Start with an aspartate. It sits on a strand of the target, its negatively charged side chain turned toward the binder, with a second aspartate on a neighboring strand and greasy residues all around. Any binder that settles here has to answer that charge while also covering oily surface. The target is a polymerase nucleotidyl transferase domain-containing protein from the Terrabacteria group, and the sequence below may be only one domain of it. Enzymes of this family typically use acidic residues to hold metal ions. The binder is a nanobody, a single antibody domain that reaches its target mainly through three loops, CDR1, CDR2 and CDR3. Everything here, structures and outcomes alike, is computed by a structure prediction model; no experiment has tested it.

Target sequence: MLAVAEIADGVKEVAADYPVERIELFGSYAQNRATDNSDVDLLVEFTSLAVSLLTLSSLRRNLENRLGVSVDLVHLPLPEGSFLDVGETVMLYER

Starting binder sequence: EVQLVESGGGLVQAGGSLRLSCVASGIESLGILLAWYRQPPGNERDWVATILHRSTKYADSVKGRFTVSRDNAKNTLYLQMNSLEPEDTATYYCWDSRFNIWGQGTLVTVSS

Predicted starting complex, target first:
Amino acid sequence: MLAVAEIADGVKEVAADYPVERIELFGSYAQNRATDNSDVDLLVEFTSLAVSLLTLSSLRRNLENRLGVSVDLVHLPLPEGSFLDVGETVMLYER
Amino acid sequence: EVQLVESGGGLVQAGGSLRLSCVASGIESLGILLAWYRQPPGNERDWVATILHRSTKYADSVKGRFTVSRDNAKNTLYLQMNSLEPEDTATYYCWDSRFNIWGQGTLVTVSS
């Protein structure tokens, strides 16, 4: 189980190589209720709306390799009309 | 190739029920945030329901009648539609946040 500071360090290192505008932590880690089985849940906004599936997959894989845990990405912005209530978030990276 | 395929649409009388399925292929698992949208004939695509982990949200027009759920073992998203009304007639699409992809749609027609 990672500390949030460790997640932030890893995210900052990886995100620098991608066209990322910002990354926020949400879910169990952000709410301080993570367990050893918890995934790291991240909201990701890119600098462009046109991001390839290869870029998305590469980012997720590199984050998983750097952090040593499973990572879930939610690509922002959501389709029009969507509601997303993730609860509290922690800003990890902002360019 | 990553694909989402919707199924379960068809013709049903008002008051009836249908269950839609959305199956992913070419990926190990669906993302944690999934949604259903619908496009009525001649109109824009409207949001219907969202599931984030186990948390669900619904458009006001479908609350109490529709239930979104997922089965991670089958890599499948479901939409249970009860008490169907003619206004529910639309092509229904699933959407996956991990890959920002849509399915091809399944047509639901509700007759009076």

Residues are numbered sequentially along each chain, not by an antibody scheme. The aspartate is the target's Asp41, and its neighbor is Asp72. In the starting model, the binder's His53 (CDR2) hydrogen-bonds to Asp41, and Arg98 (CDR3) forms a salt bridge with Asp72 while lying uncomfortably near the target's Arg60, another positive charge. Binder residues Ile32 and Leu33 (CDR1) and Leu52 (CDR2) cover nonpolar surface that includes Phe26, Val74, Leu78, Leu84 and Val86. Phe99 (CDR3) rests against Leu53. From the framework, Tyr37, Trp47 and Trp102 hold the loop from Pro79 to Phe83. Each substitution below is made on the current lead, which at first is this starting design.

Problem. K57G replaces a lysine at the end of CDR2 with glycine. Lys57 makes no steady contact with the target. Does removing its side chain matter?

Solution. The substitution is predicted to destabilize the complex, and the current lead stays as it is. The model finds no placement for the variant that it trusts, so no new contacts can be read. The old contacts don't explain the loss either; one possibility is that glycine makes this end of the loop too flexible.

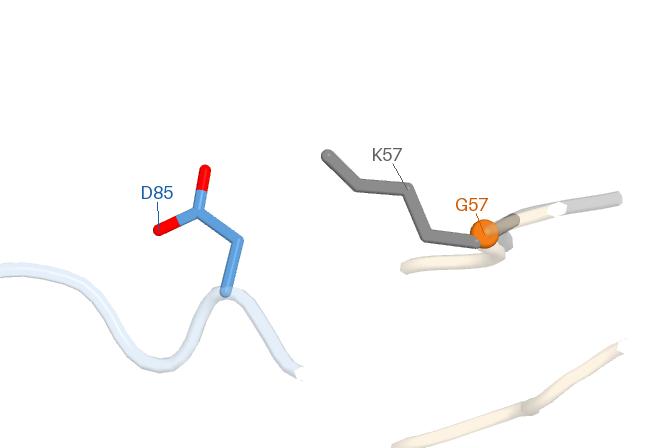
Close-up of K57G, with the old side chain in gray, the new one in orange and the target's Asp85 in blue. Dashes in these pictures mark polar contacts in a single prediction; the text counts only contacts that most of the models share.

Problem. H53Q changes the CDR2 histidine that hydrogen-bonds to the target's Asp41. Glutamine can also hydrogen-bond, but it is always neutral. Is that enough?

Solution. The calculation disfavors it, and His53 remains in the current lead. Again the predicted placement is too uncertain to show what Gln53 touches. A likely reason is that a neutral amide answers an aspartate less well than histidine, which can carry a positive charge.

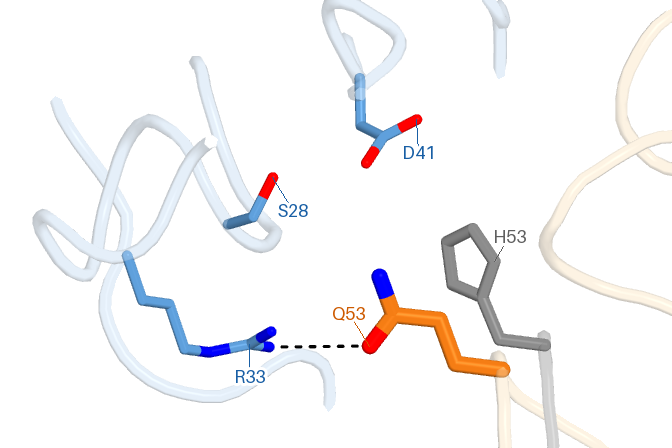
Close-up of H53Q, with the target's Ser28, Arg33 and Asp41 drawn.

Problem. L33N puts a polar asparagine in CDR1 where leucine sits against the target's Val74, Leu78 and Leu84. How does this greasy patch take the change?

Solution. L33N is predicted to destabilize the complex, so the current lead keeps Leu33. The variant's pose is not reliable enough to list contacts. The result fits simple polarity: asparagine probably pays a cost for burying its amide among nonpolar side chains and gives little back.

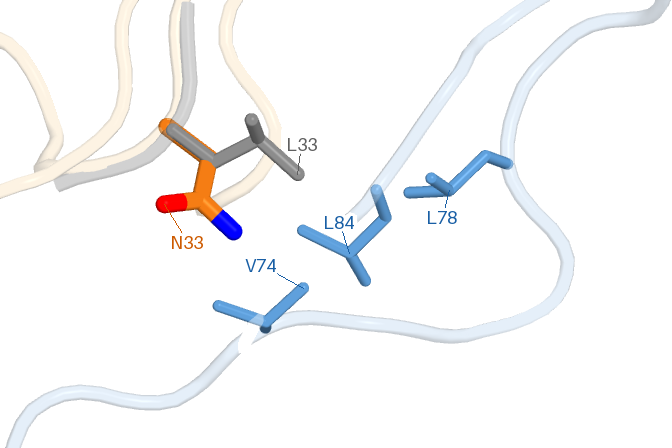
Close-up of L33N, the variant laid onto the earlier design's pose, with the target's Val74, Leu78 and Leu84 drawn.

Problem. S97F swaps a small CDR3 serine for a large aromatic ring. Ser97 only grazes the target's Leu73, Val74 and His75. Can a bigger side chain make more of this spot?

Solution. The substitution is strongly disfavored by the calculation and is not carried forward. The model loses confidence in where the binder sits. Size is the probable problem: a position with such light contact may lie too close to the target strand to admit a phenylalanine.

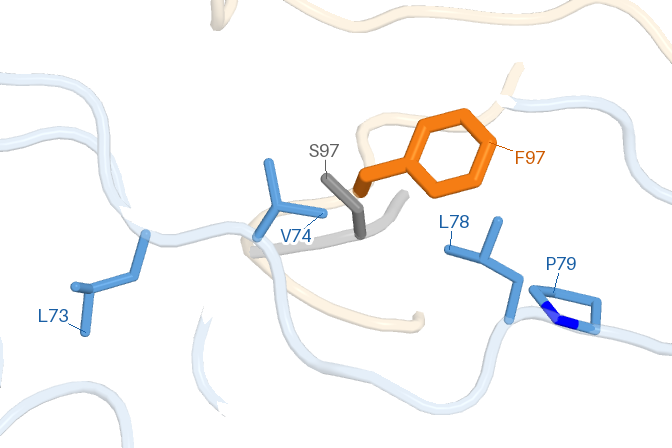
Close-up of S97F, with the target's Leu73, Val74, Leu78 and Pro79 drawn.

Problem. L52G strips the side chain from a CDR2 leucine that covers the target's Phe26 and Val86. What is that side chain worth?

Solution. The complex is predicted to be less stable without it, and the current lead retains Leu52. No dependable pose emerges for the glycine variant. The plain reading is that glycine has nothing with which to cover Phe26 and Val86.

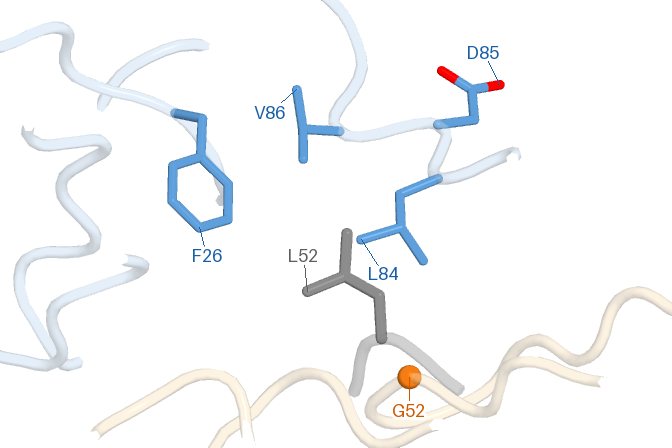
Close-up of L52G, with the target's Phe26, Leu84, Asp85 and Val86 drawn.

Problem. H53K returns to the residue facing Asp41. His53 hydrogen-bonds to that aspartate; lysine is longer and carries a full positive charge. What follows?

Solution. H53K is favored by the calculation and becomes the current lead. Lys53 forms a salt bridge with Asp41, while the binder's Arg98 gives up its salt bridge with Asp72. The gain probably reflects a firmer charge pairing at Asp41, in keeping with the poor showing of neutral glutamine.

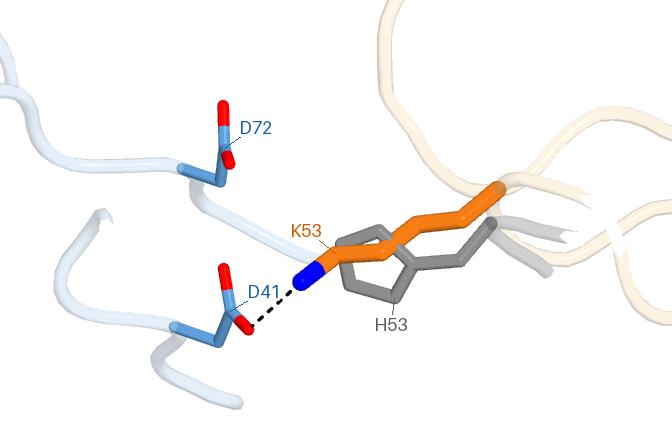
Close-up of H53K, with the target's Asp41 and Asp72 drawn.

Problem. I32P places a rigid proline in CDR1. The isoleucine it replaces touches the target's Phe26, Asp72 and Val74. Does the loop tolerate it?

Solution. It is predicted to destabilize the complex, so Ile32 stays in the current lead. Pro32 touches only Asp72, losing both Phe26 and Val74. Elsewhere, the binder's Leu52 picks up Leu84, but a backbone-to-backbone hydrogen bond between the binder's Ser97 and the target's His75 disappears. The smaller, stiffer residue likely covers too little nonpolar surface.

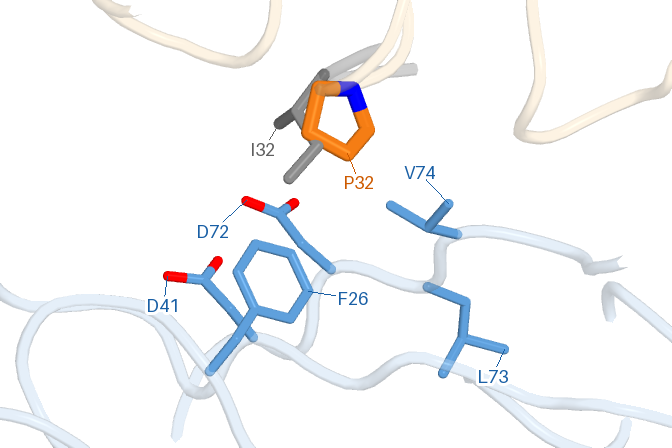
Close-up of I32P, with the target's Phe26, Asp41, Asp72, Leu73 and Val74 drawn.

Problem. N100V replaces a polar CDR3 asparagine, which lies against the target's His75, with a nonpolar valine. Which does this spot prefer?

Solution. The calculation favors valine, and N100V joins H53K in the current lead. Val100 still rests against His75, and the binder's Leu33 loses its contact with Leu84. Since the listed partner is unchanged, the benefit may come from no longer burying a polar amide.

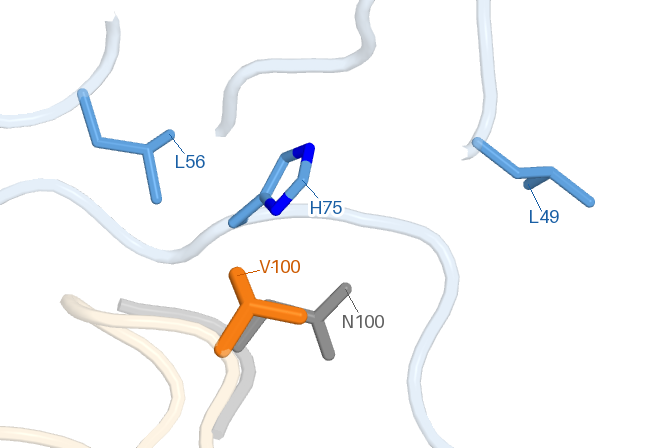
Close-up of N100V, with the target's Leu49, Leu56 and His75 drawn.

Problem. K53D reverses the charge at the CDR2 position that now forms a salt bridge with the target's Asp41. What does an acid facing an acid do?

Solution. The substitution is predicted to destabilize the complex by a wide margin, and the current lead keeps Lys53. The model cannot place the variant with confidence. Repulsion between two negative charges is the natural explanation.

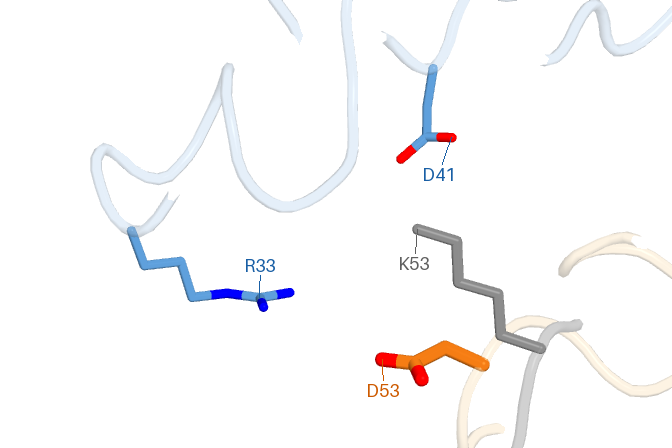
Close-up of K53D, with the target's Arg33 and Asp41 drawn.

Problem. R98I removes a positive charge from CDR3. Arg98 sits near the target's Arg60, and like charges repel. Is a neutral, nonpolar side chain the answer?

Solution. The calculation disfavors it, and Arg98 stays for now. Ile98 reaches Leu73, and its backbone hydrogen-bonds to His75. The binder's Lys53 gains a salt bridge with Asp72, and Phe99 gains Leu56. Against this, Val2 loses Leu53, Ile32 loses Phe26, and Tyr37 loses its hydrogen bond to the backbone of Pro79. Isoleucine ends the repulsion but perhaps fails because it offers no polar group in its place.

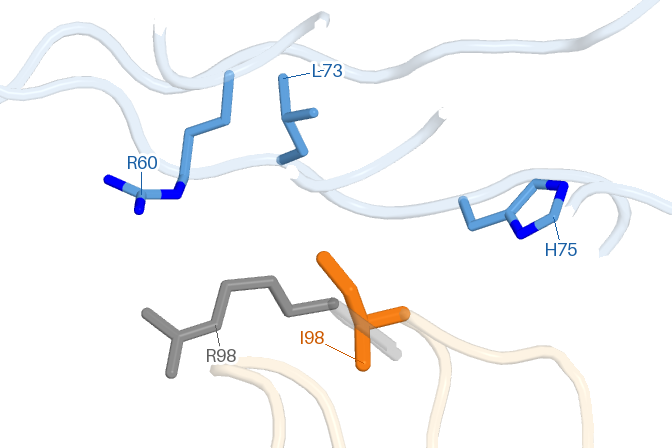
Close-up of R98I, with the target's Arg60, Leu73 and His75 drawn.

Problem. F99L trades an aromatic CDR3 side chain for a smaller aliphatic one. Phe99 sits against the target's Leu53. Will any greasy residue do?

Solution. F99L is predicted to destabilize the complex and is set aside. Leu99 still meets Leu53, yet other contacts lapse: Tyr37 with the backbone of Pro79, Trp47 with Gly81, and the backbone bond from Ser97 to His75. Leu33 regains Leu84. Leucine may simply fill the space less fully than the phenylalanine ring.

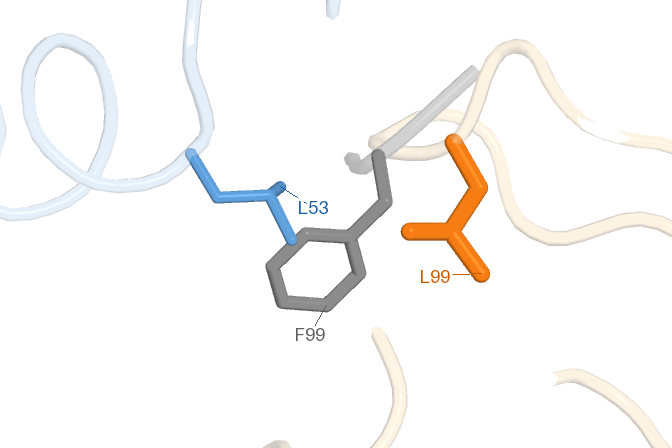
Close-up of F99L, the old binder laid onto the new pose, with the target's Leu53 drawn.

Problem. T50V exchanges a CDR2 threonine for valine, almost the same shape without the hydroxyl. Thr50 makes only marginal contact with the target's Phe83. Can so small a change matter?

Solution. It is strongly disfavored by the calculation, and Thr50 stays in the current lead. The variant has no trustworthy pose, and the faint contact with Phe83 cannot account for so large an effect. The missing hydroxyl is the obvious suspect, though what it does is not visible here.

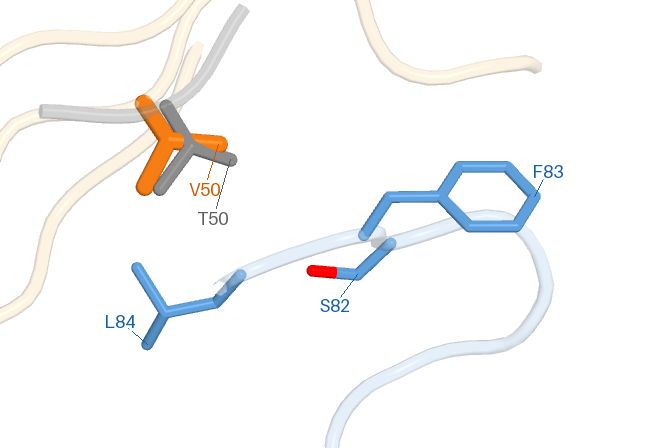
Close-up of T50V, with the target's Ser82, Phe83 and Leu84 drawn.

Problem. R98Q tries a different neutral residue near the target's Arg60. Like isoleucine, glutamine removes the charge; unlike isoleucine, it stays polar. Does that difference count?

Solution. R98Q is predicted to stabilize the complex by a large margin and enters the current lead. Gln98 hydrogen-bonds to Arg60, and its backbone bonds to His75. The binder's Glu44 now lies near the target's Glu80, a mildly unfavorable pairing. The likely reason for the gain is that a repelling contact with Arg60 becomes an attractive one.

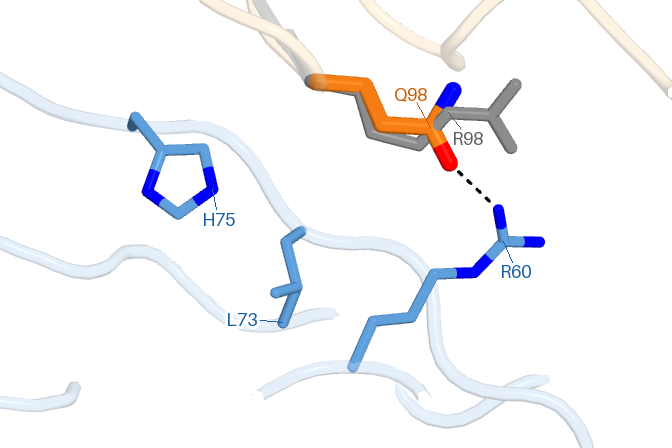
Close-up of R98Q, with the target's Arg60, Leu73 and His75 drawn.

Problem. T50I revisits the CDR2 threonine that grazes the target's Phe83, this time with a larger nonpolar side chain. Does extra bulk help where valine does not?

Solution. No: the calculation disfavors T50I heavily, and the current lead is unchanged. Ile50 makes only light contact with Phe83 and Leu84. Leu33 gains Leu84, but Trp47 loses Phe83, Val100 loses Leu56, and the backbone bond from Gln98 to His75 is gone. Valine and isoleucine both lack threonine's hydroxyl, which may be what this position needs.

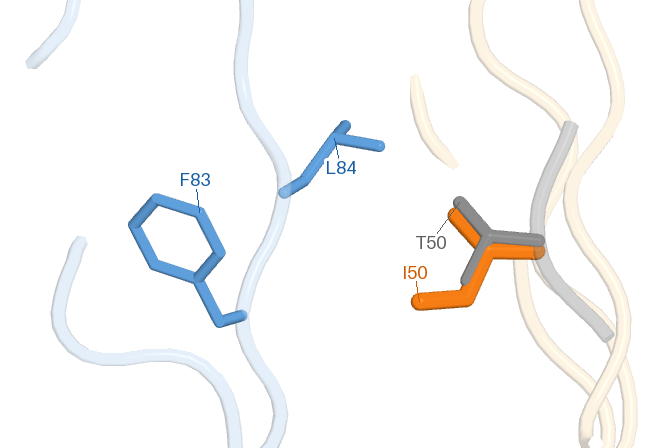
Close-up of T50I, with the target's Phe83 and Leu84 drawn.

Problem. I32L keeps CDR1 nonpolar and keeps the atom count, changing only where the side chain branches. Ile32 touches the target's Phe26, Asp72 and Val74. Are the two interchangeable?

Solution. They are not, according to the model: I32L is predicted to destabilize the complex severely, and Ile32 remains. Leu32 touches the same three residues. Around it, Leu52 loses Phe26 and Val100 loses Leu56, while Leu33 gains Leu84 and the Glu44–Glu80 proximity vanishes. These shifts hardly explain the size of the effect; a poorer fit of leucine's shape is a guess.

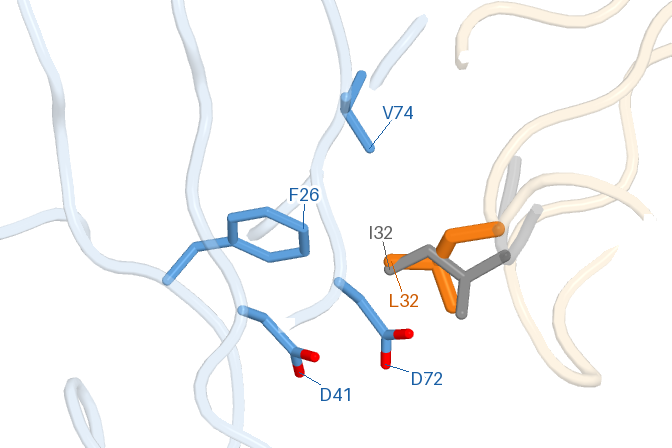
Close-up of I32L, with the target's Phe26, Asp41, Asp72 and Val74 drawn.

Problem. W95Y shrinks an aromatic residue in CDR3. Trp95 lies against the target's Leu78 and Pro79. What happens with the smaller ring of tyrosine?

Solution. The calculation favors W95Y, which becomes part of the current lead. Tyr95 keeps Pro79 and gives up Leu78. Nearby, Gln98 trades its hydrogen bond with Arg60 for packing against that residue, and its side chain now hydrogen-bonds to the backbone of Leu73. Tyrosine may help by leaving its neighbors more room, but the contacts do not settle the matter.

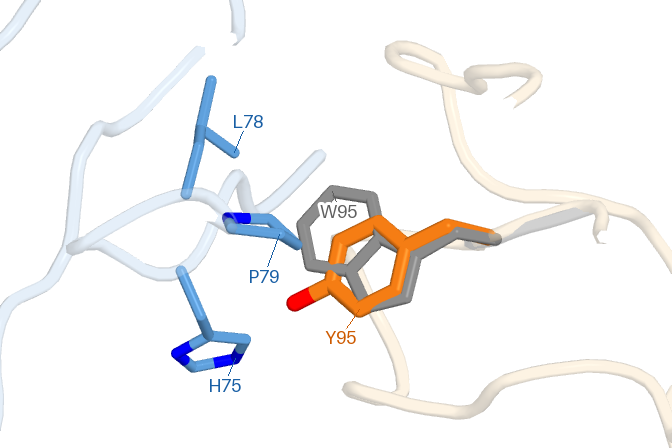
Close-up of W95Y, with the target's His75, Leu78 and Pro79 drawn.

Problem. Q98W puts the largest side chain at the CDR3 position where Gln98 packs against the target's Arg60 and hydrogen-bonds to the backbone of Leu73. Can sheer contact area replace polarity?

Solution. The substitution is strongly disfavored by the calculation, so Gln98 is kept. Trp98 touches Val44, Phe46, Leu56, Leu59, Leu73, Val74 and His75, and its backbone still bonds to His75. Yet the side-chain bond to Leu73 is lost, as are Ile32's contact with Asp41, Tyr37's bond to the Pro79 backbone and Ser97's contact with Val74. Leu33 gains Leu84. More contact is not better here, perhaps because the bulky ring displaces its surroundings.

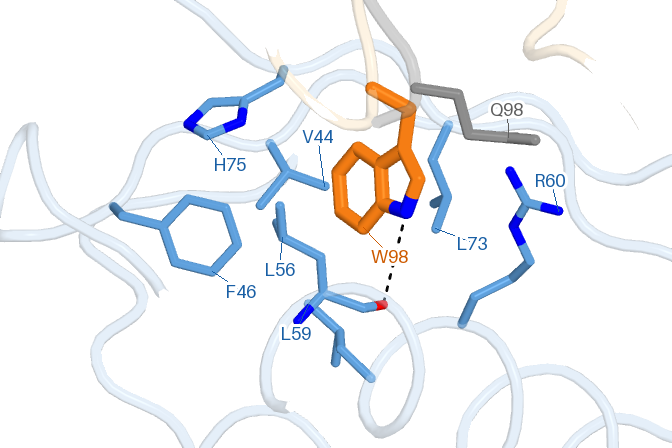
Close-up of Q98W, with the target's Val44, Phe46, Leu56, Leu59, Arg60, Leu73 and His75 drawn.

The overall best is therefore the design carrying H53K, N100V, R98Q and W95Y, predicted to be far more stable in complex than the starting design, with a confidently modelled interface.

Final binder sequence: EVQLVESGGGLVQAGGSLRLSCVASGIESLGILLAWYRQPPGNERDWVATILKRSTKYADSVKGRFTVSRDNAKNTLYLQMNSLEPEDTATYYCYDSQFVIWGQGTLVTVSS

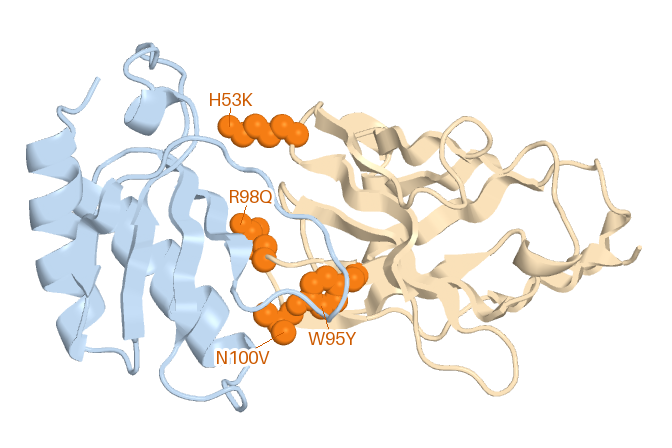
The whole final complex, with the target in pale blue, the binder in pale orange and the side chains that differ from the start as orange spheres.

What does this target want from a binder? The predictions favor a positive charge at position 53, facing Asp41: lysine does better than histidine, while neutral glutamine and acidic aspartate do worse. At position 98, beside Arg60, they favor a neutral side chain that can still hydrogen-bond. Glutamine suits it; arginine brings like charge, and isoleucine and tryptophan show that neither losing the charge nor adding contact is sufficient.

Around these polar points the site wants well-fitted nonpolar cover. Isoleucine at 32, leucine at 33 and 52, and phenylalanine at 99 all outperform the alternatives tried, and position 32 is exacting enough to reject even leucine. Valine is preferred to asparagine at 100, and tyrosine to tryptophan at 95, where Pro79 remains the partner. The framework residues Tyr37, Trp47 and Trp102 hold the Pro79 to Phe83 loop in the final model, though no trial tests them directly.

Some positions matter more than their contacts suggest. Threonine at 50 is best left alone, serine at 97 should not become phenylalanine, and lysine at 57 should not become glycine, although the reasons at 50 and 57 remain unclear. The things to avoid are acids facing Asp41, positive charge crowding Arg60, polar groups buried in the greasy patch around Val74, and bulk added merely to touch more of the target.